A tryptophan on a helix, with glutamates nearby along the same helix, was the landmark of this binding site. It belonged to a type II toxin-antitoxin system HicB family antitoxin from a Thermoleophilaceae bacterium.

Here is that target, possibly just one domain of the protein: MTYTAVITAGDDGWFCAQVPEVPGAISQGRTLGEARVNVEEALRLALEWRIAEGETPPEPVGVTVSQVTVTSS

And here is the starting antibody Fv, numbered sequentially along each chain: VH: EVQLVESGGGLVQPGGSLRLSCAASGFTFSNSYMHWVRQAPGKGLEWVASIRVSKGRTYYADSVKGRFTISADTSKNTAYLQMNSLRAEDTAVYYCARDVSDDDDSPPLGFGYWGQGTLVTVSS VL: DIQMTQSPSSLSASVGDRVTITCRASQDIASFLAWYQQKPGKAPKLLIYSAFLLQSGVPSRFSGSRSGTDFTLTISSLQPEDFATYYCQQIVPFRGSATFGQGTKVEIK

In silico complex, binder last:
Amino acid sequence: MTYTAVITAGDDGWFCAQVPEVPGAISQGRTLGEARVNVEEALRLALEWRIAEGETPPEPVGVTVSQVTVTSS
Amino acid sequence: EVQLVESGGGLVQPGGSLRLSCAASGFTFSNSYMHWVRQAPGKGLEWVASIRVSKGRTYYADSVKGRFTISADTSKNTAYLQMNSLRAEDTAVYYCARDVSDDDDSPPLGFGYWGQGTLVTVSS
Amino acid sequence: DIQMTQSPSSLSASVGDRVTITCRASQDIASFLAWYQQKPGKAPKLLIYSAFLLQSGVPSRFSGSRSGTDFTLTISSLQPEDFATYYCQQIVPFRGSATFGQGTKVEIK
């Protein structure tokens, strides 16, 4: 089962990764690759918890990326 | 405003029992994780028990398994800790806490809101 | 059971100092770690959850980081109100525990 990770660069040079449909699947890394590996670990543990609670993993959802322009001075 | 108020602490002899209450307000209790944490005088924090209120799922520290029972009553917005077979090493301030997770679909992530604590003293 | 080893047990620092406190988990806990501040006679206060996320109302001088099973709390510029005891906590109760580290007391130099 494949989920989408959203990875953003922070001001301090760290990358933050999270999986929107699985709360608790969040992590960081010094590189994009490290953040991706770390969030995979967090995702696995969050899904393990859900199974231990007797629930099914959430279905992966699509991510739509759109640009939104604001007018400002 | 999230409020948690512990009660039921006191002096009890070894082998005795107490029930602690944690009255909750300011959030949806039925969708919460509730926790008990204790702190012996001059010592660090020790996790005691947790409950996923919506499912009644409970978790215990090894030091209290078989002696303590965490429960919740959603009609009263109250969590409980039934403590049986008390020992001197159970002497502590007992805090209840609510997890930051507002969502049944999230694991517990951090004890975001705490009560003031209630003192339990186990002594001859 | 998952052991949390926190270091140092105490430190002395001055206002304005950068302070770091570390915790090591005995097993992989991914990012399921929280940091707390406690002042004498008060309940603990959550600072950071999920190893990185700042709790509402917590100043941005507090930050968390992770390298494997080593976790760090950093206070970038220590303020007078930051002299307290700090605890880390792993939160994996479905693996049987949600244990705290032993605590780190931050004192005025």
């Amino acid at each position: 089962m494949t989920y989408t990770a959203v990875i953003t660069a922070g001001d301090d040079g760290w990358f933050c990764a999270q999986v929107p449909e699985v709360p608790g699947a969040i992590s960081q890394g010094r590189t994009l690759g490290e953040a991706r590996v770390n969030v995979e670990e967090a995702l696995r543990l969050a899904l393990e918890w859900r199974i231990a609670e007797g629930e099914t993993p959430p279905e992966p959802v699509g991510v739509t990326v759109s640009q939104v322009t604001v007018t400002s001075s | 405003e999230v409020q948690l108020v512990e009660s039921g602490g006191g002096l009890v002899q070894p082998g005795g029992s107490l029930r602690l209450s944690c009255a909750a307000s300011g959030f949806t209790f039925s969708n919460s994780y509730m926790h008990w944490v204790r702190q012996a005088p001059g010592k660090g924090l020790e996790w005691v028990a947790s409950i996923r209120v919506s499912k009644g799922r409970t978790y215990y520290a090894d030091s209290v398994k078989g002696r303590f029972t965490i429960s919740a009553d959603t009609s009263k917005n109250t969590a409980y800790l039934q403590m049986n077979s008390l020992r001197a090493e159970d002497t502590a301030v007992y805090y209840c806490a609510r997890d930051v997770s507002d969502d049944d679909d999230s694991p517990p992530l951090g004890f975001g809101y705490w009560g003031q604590g209630t003192l339990v003293t186990v002594s001859s | 059971d998952i052991q949390m080893t926190q270091s140092p047990s105490s430190l002395s620092a001055s206002v304005g100092d950068r302070v770091t406190i570390t915790c090591r988990a005995s097993q992989d806990i991914a990012s399921f770690l929280a940091w707390y501040q406690q002042k004498p006679g008060k309940a603990p206060k959550l600072l950071i959850y999920s190893a990185f996320l700042l709790q509402s109302g917590v100043p941005s001088r507090f930050s968390g980081s992770r390298s494997g099973t080593d976790f760090t709390l950093t206070i970038s510029s220590l303020q007078p109100e930051d002299f307290a005891t700090y605890y880390c906590q792993q939160i994996v109760p479905f693996r049987g525990s949600a244990t705290f580290g032993q605590g780190t007391k931050v004192e005025i130099k």

Nothing was measured: the structures were predicted, and every effect on binding was computed from them. I'll mark antibody residues VH or VL; the others belong to the target.

We began with VL A30F, and the variant was predicted to bind less tightly than the starting design, our running best. In CDR-L1, VL Ala30 had nestled against Glu41 and Ala42 on the helix. The phenylalanine could not be placed with confidence, so I can only suggest that the spot was too cramped for a ring.

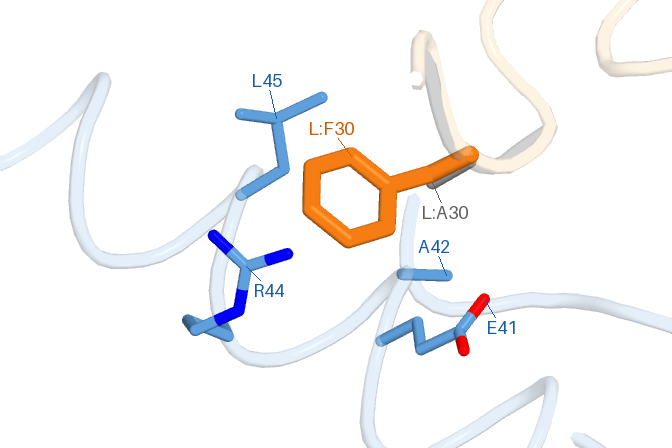
VL A30F laid onto the earlier design's pose near Glu41, Ala42, Arg44 and Leu45, with the old side chain gray, the new one orange and target residues blue. Throughout, dashed lines are the polar contacts of just the one model drawn; the text goes by what most predictions agree on, which may be fewer bonds.

Following VH R57E, the modelled complex was far less stable. This CDR-H2 arginine had lain against Glu53, formed a salt bridge with it and hydrogen-bonded to the Ala52 backbone. The variant gave no reliable pose, but the swap presumably turned attraction to Glu53 into repulsion.

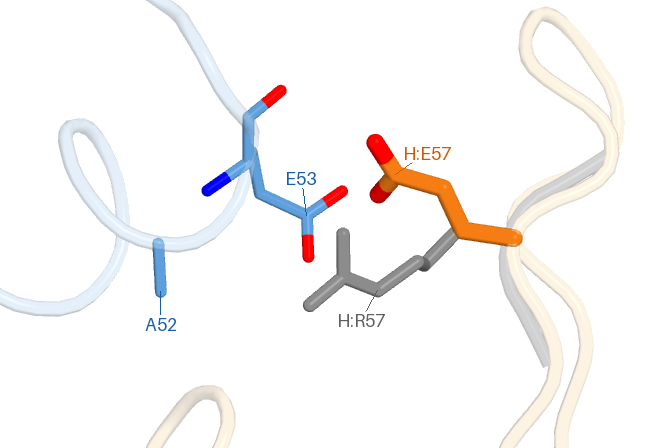
VH R57E laid onto the earlier design's pose, beside Ala52 and Glu53.

With VH P107L, in CDR-H3, binding was expected to decrease. The proline had rested on Trp49. Leucine kept that contact and also reached Gly24 and Ala46, while VL Phe32 traded Ala46 for Ala42. Perhaps the loop needed proline's stiffness, or leucine crowded its neighbour.

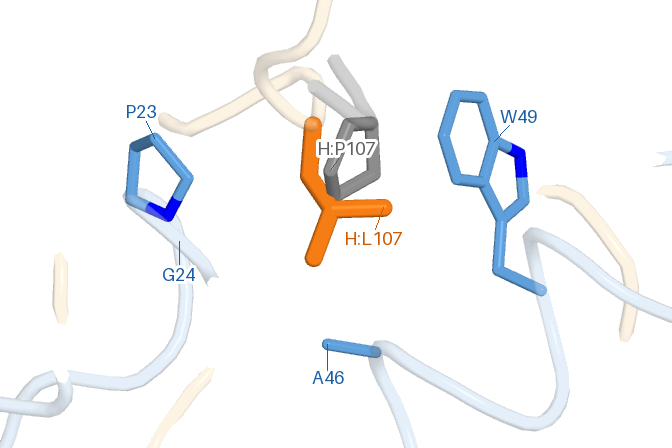
VH P107L with Pro23, Gly24, Ala46 and Trp49.

For this binder, VL V92A was predicted to be binding-neutral, and the running best stayed put. The CDR-L3 valine had touched Leu45, whereas alanine made no lasting contact. That small hydrophobic contact apparently contributed little.

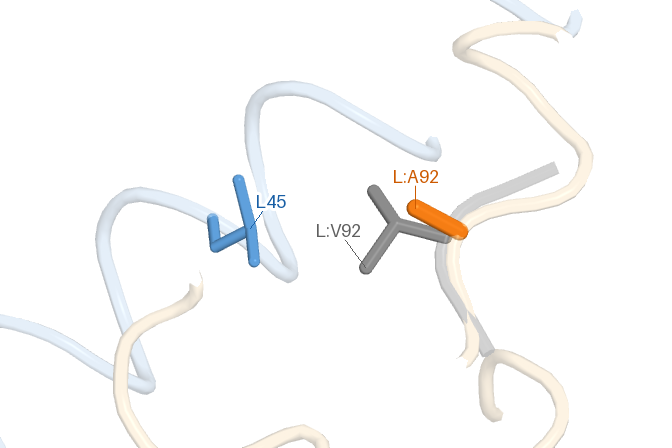
VL V92A next to Leu45.

The complex bearing VH R52Y was likely looser than with the running best. From CDR-H2, VH Arg52 had leaned on Trp49 and Glu53 and formed salt bridges with Glu53 and Glu55. Tyrosine's position was uncertain, but a neutral ring cannot supply that charge pairing, which may explain the loss.

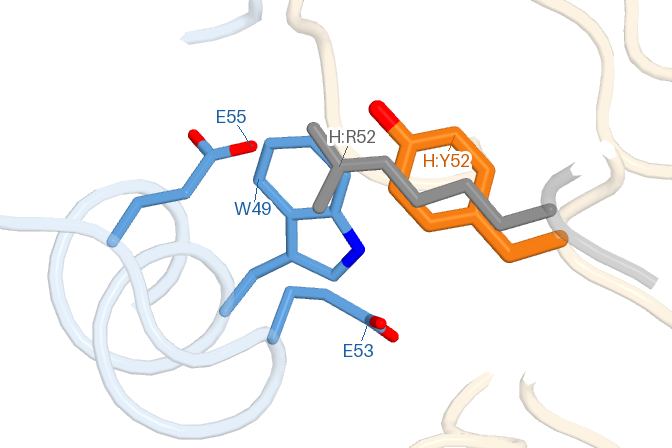
VH R52Y among Trp49, Glu53 and Glu55.

Over in CDR-L2, the VL F52L variant was predicted to bind less tightly. The phenylalanine had covered Ser27 and Gln28 on a target strand. No trustworthy pose emerged for leucine; my guess is that a branched side chain covered the strand less well than a flat ring.

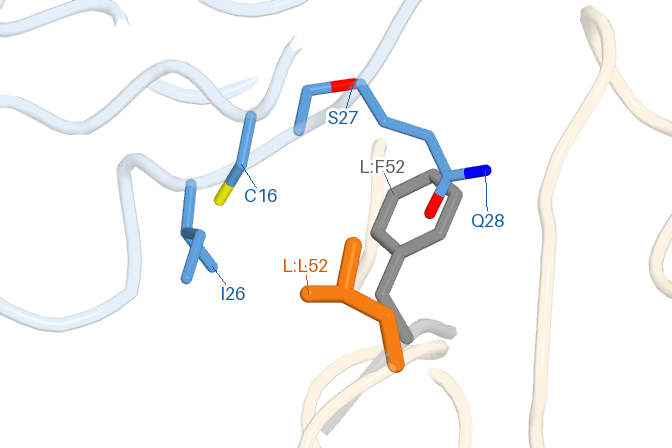
VL F52L facing Cys16, Ile26, Ser27 and Gln28.

Following VH K55L, the computed complex was more stable, and this became the running best. The CDR-H2 lysine had formed a salt bridge with Glu55, while leucine only grazed Glu53 and Glu55. Elsewhere, VH Tyr33 gained hydrogen bonds to Trp49 and Glu53, VH Asp105 lost an unfavorable approach to Glu55, and VL Asp28 lost its salt bridge to Arg44. So the benefit may have come from the surrounding interface resettling.

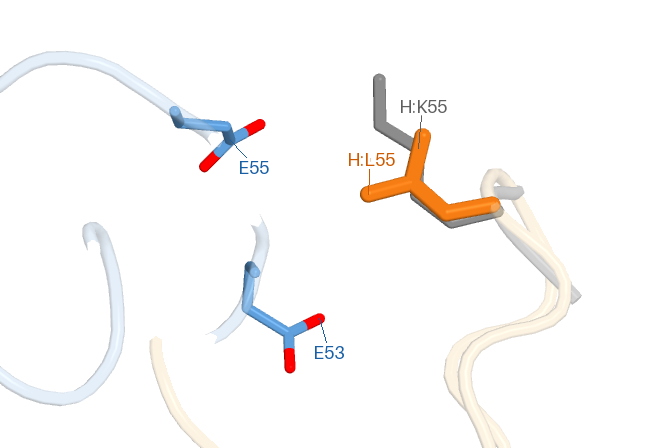
VH K55L beside Glu53 and Glu55.

On that background, VL F52T was expected to reduce binding sharply. In the running best, the phenylalanine spanned Cys16, Ile26, Ser27 and Gln28; threonine reached only Gln28. Together with the leucine result, this suggested that the strands needed a broad hydrophobic face, with a small polar residue the poorer substitute.

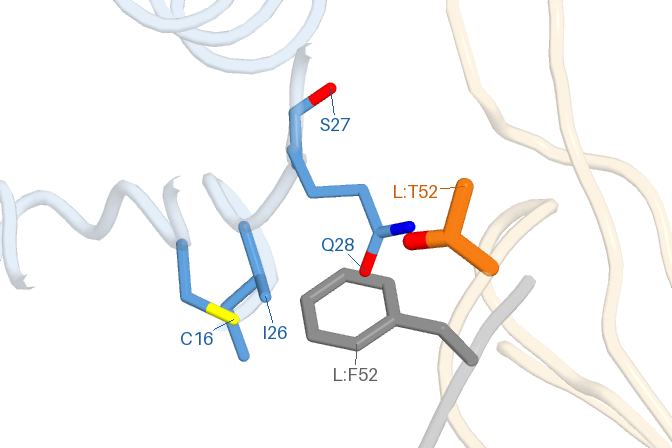
VL F52T with Cys16, Ile26, Ser27 and Gln28.

VH D105Y, in CDR-H3, hindered predicted binding. The aspartate had held Arg50 through both a backbone hydrogen bond and a salt bridge. Tyrosine kept the backbone bond and settled against Pro23, but the new packing apparently did not repay the lost charge pair.

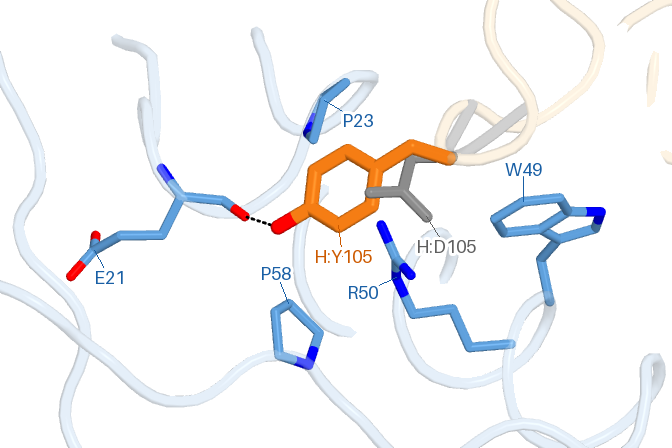
VH D105Y amid Glu21, Pro23, Trp49, Arg50 and Pro58.

The complex carrying VH L109F was likely looser than with the running best. This CDR-H3 leucine had just brushed Gly24. Phenylalanine sat more fully against it, and VL Ala30 picked up Leu45. Those added contacts did not explain the decline.

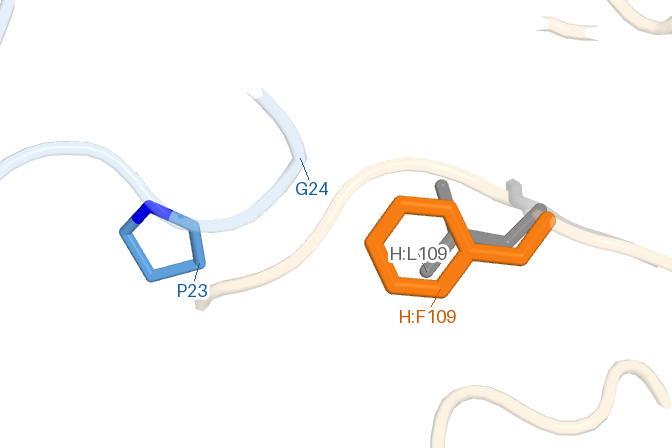
VH L109F near Pro23 and Gly24.

The VL F94W variant was predicted to bind more tightly, and it took over as the running best, keeping VH Leu55. In CDR-L3, phenylalanine had lain against Glu48 and Trp49. Tryptophan extended that coverage to Leu45 and Ala52 and hydrogen-bonded to Glu48. A larger ring with an NH donor plausibly suited this partly greasy, partly acidic helix face. Meanwhile VH Ser106 and VH Pro107 gained Pro23, VL Phe32 gained Gly24, and VH Pro108 let go of Trp49.

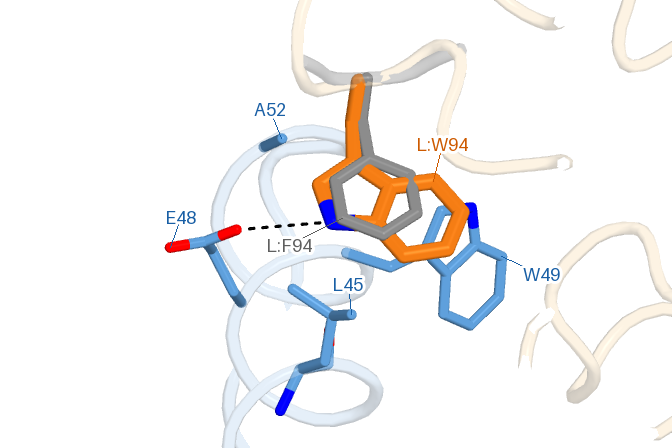
VL F94W along Leu45, Glu48, Trp49 and Ala52.

Following VL S97P, also in CDR-L3, the modelled complex was much less stable. Neither residue made steady contact with the target. VH Tyr33 gained packing on Trp49, but VH Pro107 lost Pro23 and VL Phe32 lost Gly24. The damage was presumably indirect: proline restricts the backbone and may have distorted the loop carrying VL Trp94.

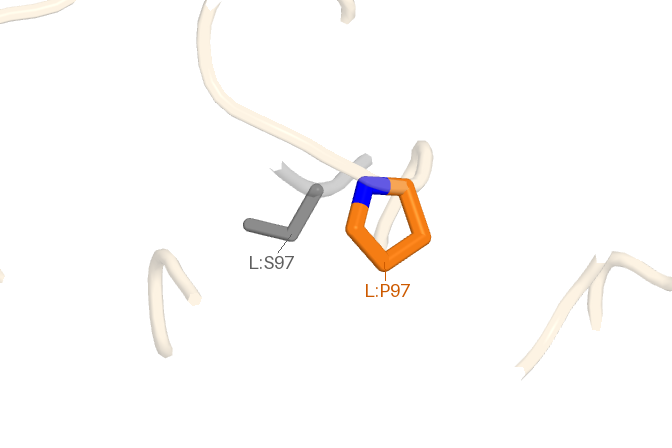
VL S97P, with no target residue close enough to be drawn.

With VL D28N, binding was expected to increase, and the swap joined the two already kept in a new running best. The CDR-L1 aspartate had sat close to Glu41, acid against acid. Asparagine hydrogen-bonded to that glutamate instead, and VH Tyr33 gained packing on Trp49. A similarly sized amide had probably turned repulsion into attraction.

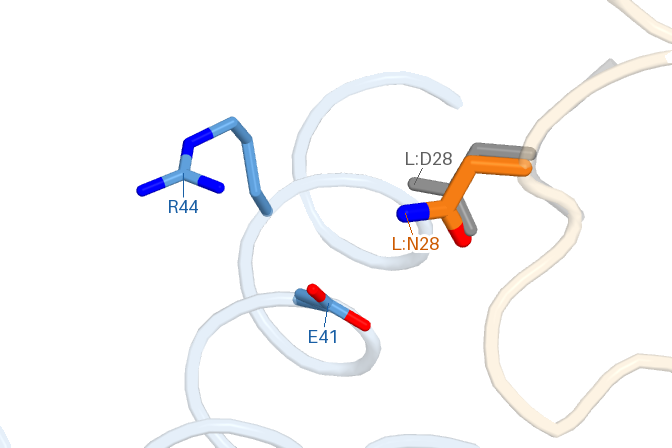
VL D28N near Glu41 and Arg44.

VL L53Y, in CDR-L2, was computed to hinder binding. Leucine had contacted Ile26. Tyrosine added Ser27 and Gln28, with a hydrogen bond to the Ser27 backbone. However, VL Ser31 lost its hydrogen bond to the Ile26 backbone, VL Phe32 lost Gly24, and CDR-H3 contacts shifted around Pro23 and Gly24. The ring may have gained its contacts at its neighbours' expense.

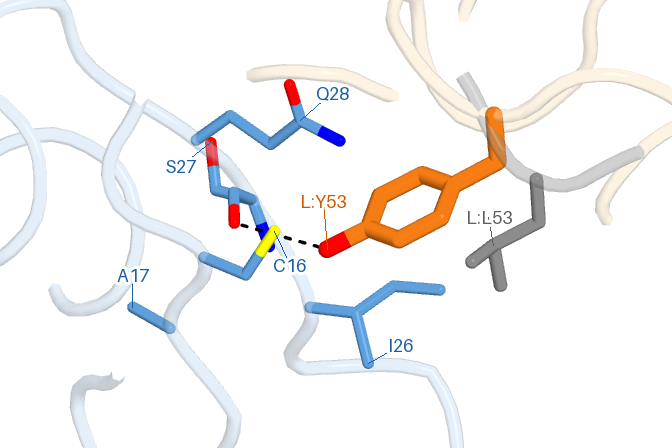
VL L53Y with Cys16, Ala17, Ile26, Ser27 and Gln28.

The complex bearing VH S106T was likely about as tight as with the running best, so the swap was not kept. The CDR-H3 serine had skimmed Pro23 and Trp49, and threonine rested on Pro23. VH Pro107 moved from Pro23 to Gly24, which VL Phe32 released, while VH Pro108 gained Trp49 and VL Trp94 gained Ala52. These exchanges seemed to cancel out.

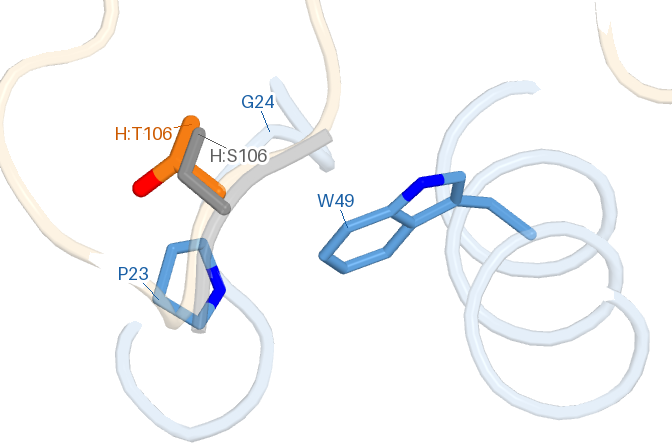
VH S106T near Pro23, Gly24 and Trp49.

That left the design with VH K55L, VL F94W and VL D28N as the overall best. It was predicted to bind far better than the start, with a confidently modelled interface.

Here is its sequence: VH: EVQLVESGGGLVQPGGSLRLSCAASGFTFSNSYMHWVRQAPGKGLEWVASIRVSLGRTYYADSVKGRFTISADTSKNTAYLQMNSLRAEDTAVYYCARDVSDDDDSPPLGFGYWGQGTLVTVSS VL: DIQMTQSPSSLSASVGDRVTITCRASQNIASFLAWYQQKPGKAPKLLIYSAFLLQSGVPSRFSGSRSGTDFTLTISSLQPEDFATYYCQQIVPWRGSATFGQGTKVEIK

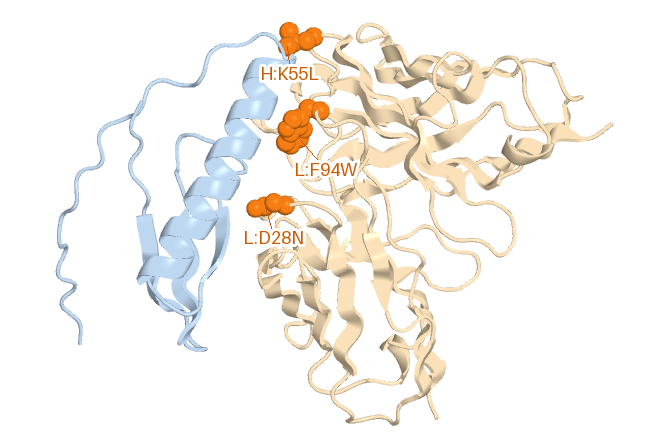
The whole final complex, with the target pale blue, the binder pale orange and side chains that differ from the start as orange spheres.

So what did this target want? Along the helix, the predictions favored a large aromatic with a hydrogen-bond donor at VL 94, covering Leu45, Glu48 and Trp49, with VH Tyr33 and VH Pro107 also meeting that tryptophan. Across the strands, they favored phenylalanine at VL 52, with leucine beside it at VL 53.

They also favored well-placed charges: arginines at VH 52 and VH 57 by Glu53, and aspartate at VH 105 opposite Arg50. Yet leucine outdid lysine at VH 55, and Glu41 was better met by a neutral amide than an acid at VL 28. VL 92 and VH 106 tolerated the small changes tried.

What the predictions advised against was an acid facing the glutamates, a smaller side chain at VL 52, proline at VL 97, and extra bulk at VL 30, VL 53, VH 107 or VH 109. On this surface, touching more of the target often came with weaker predicted binding.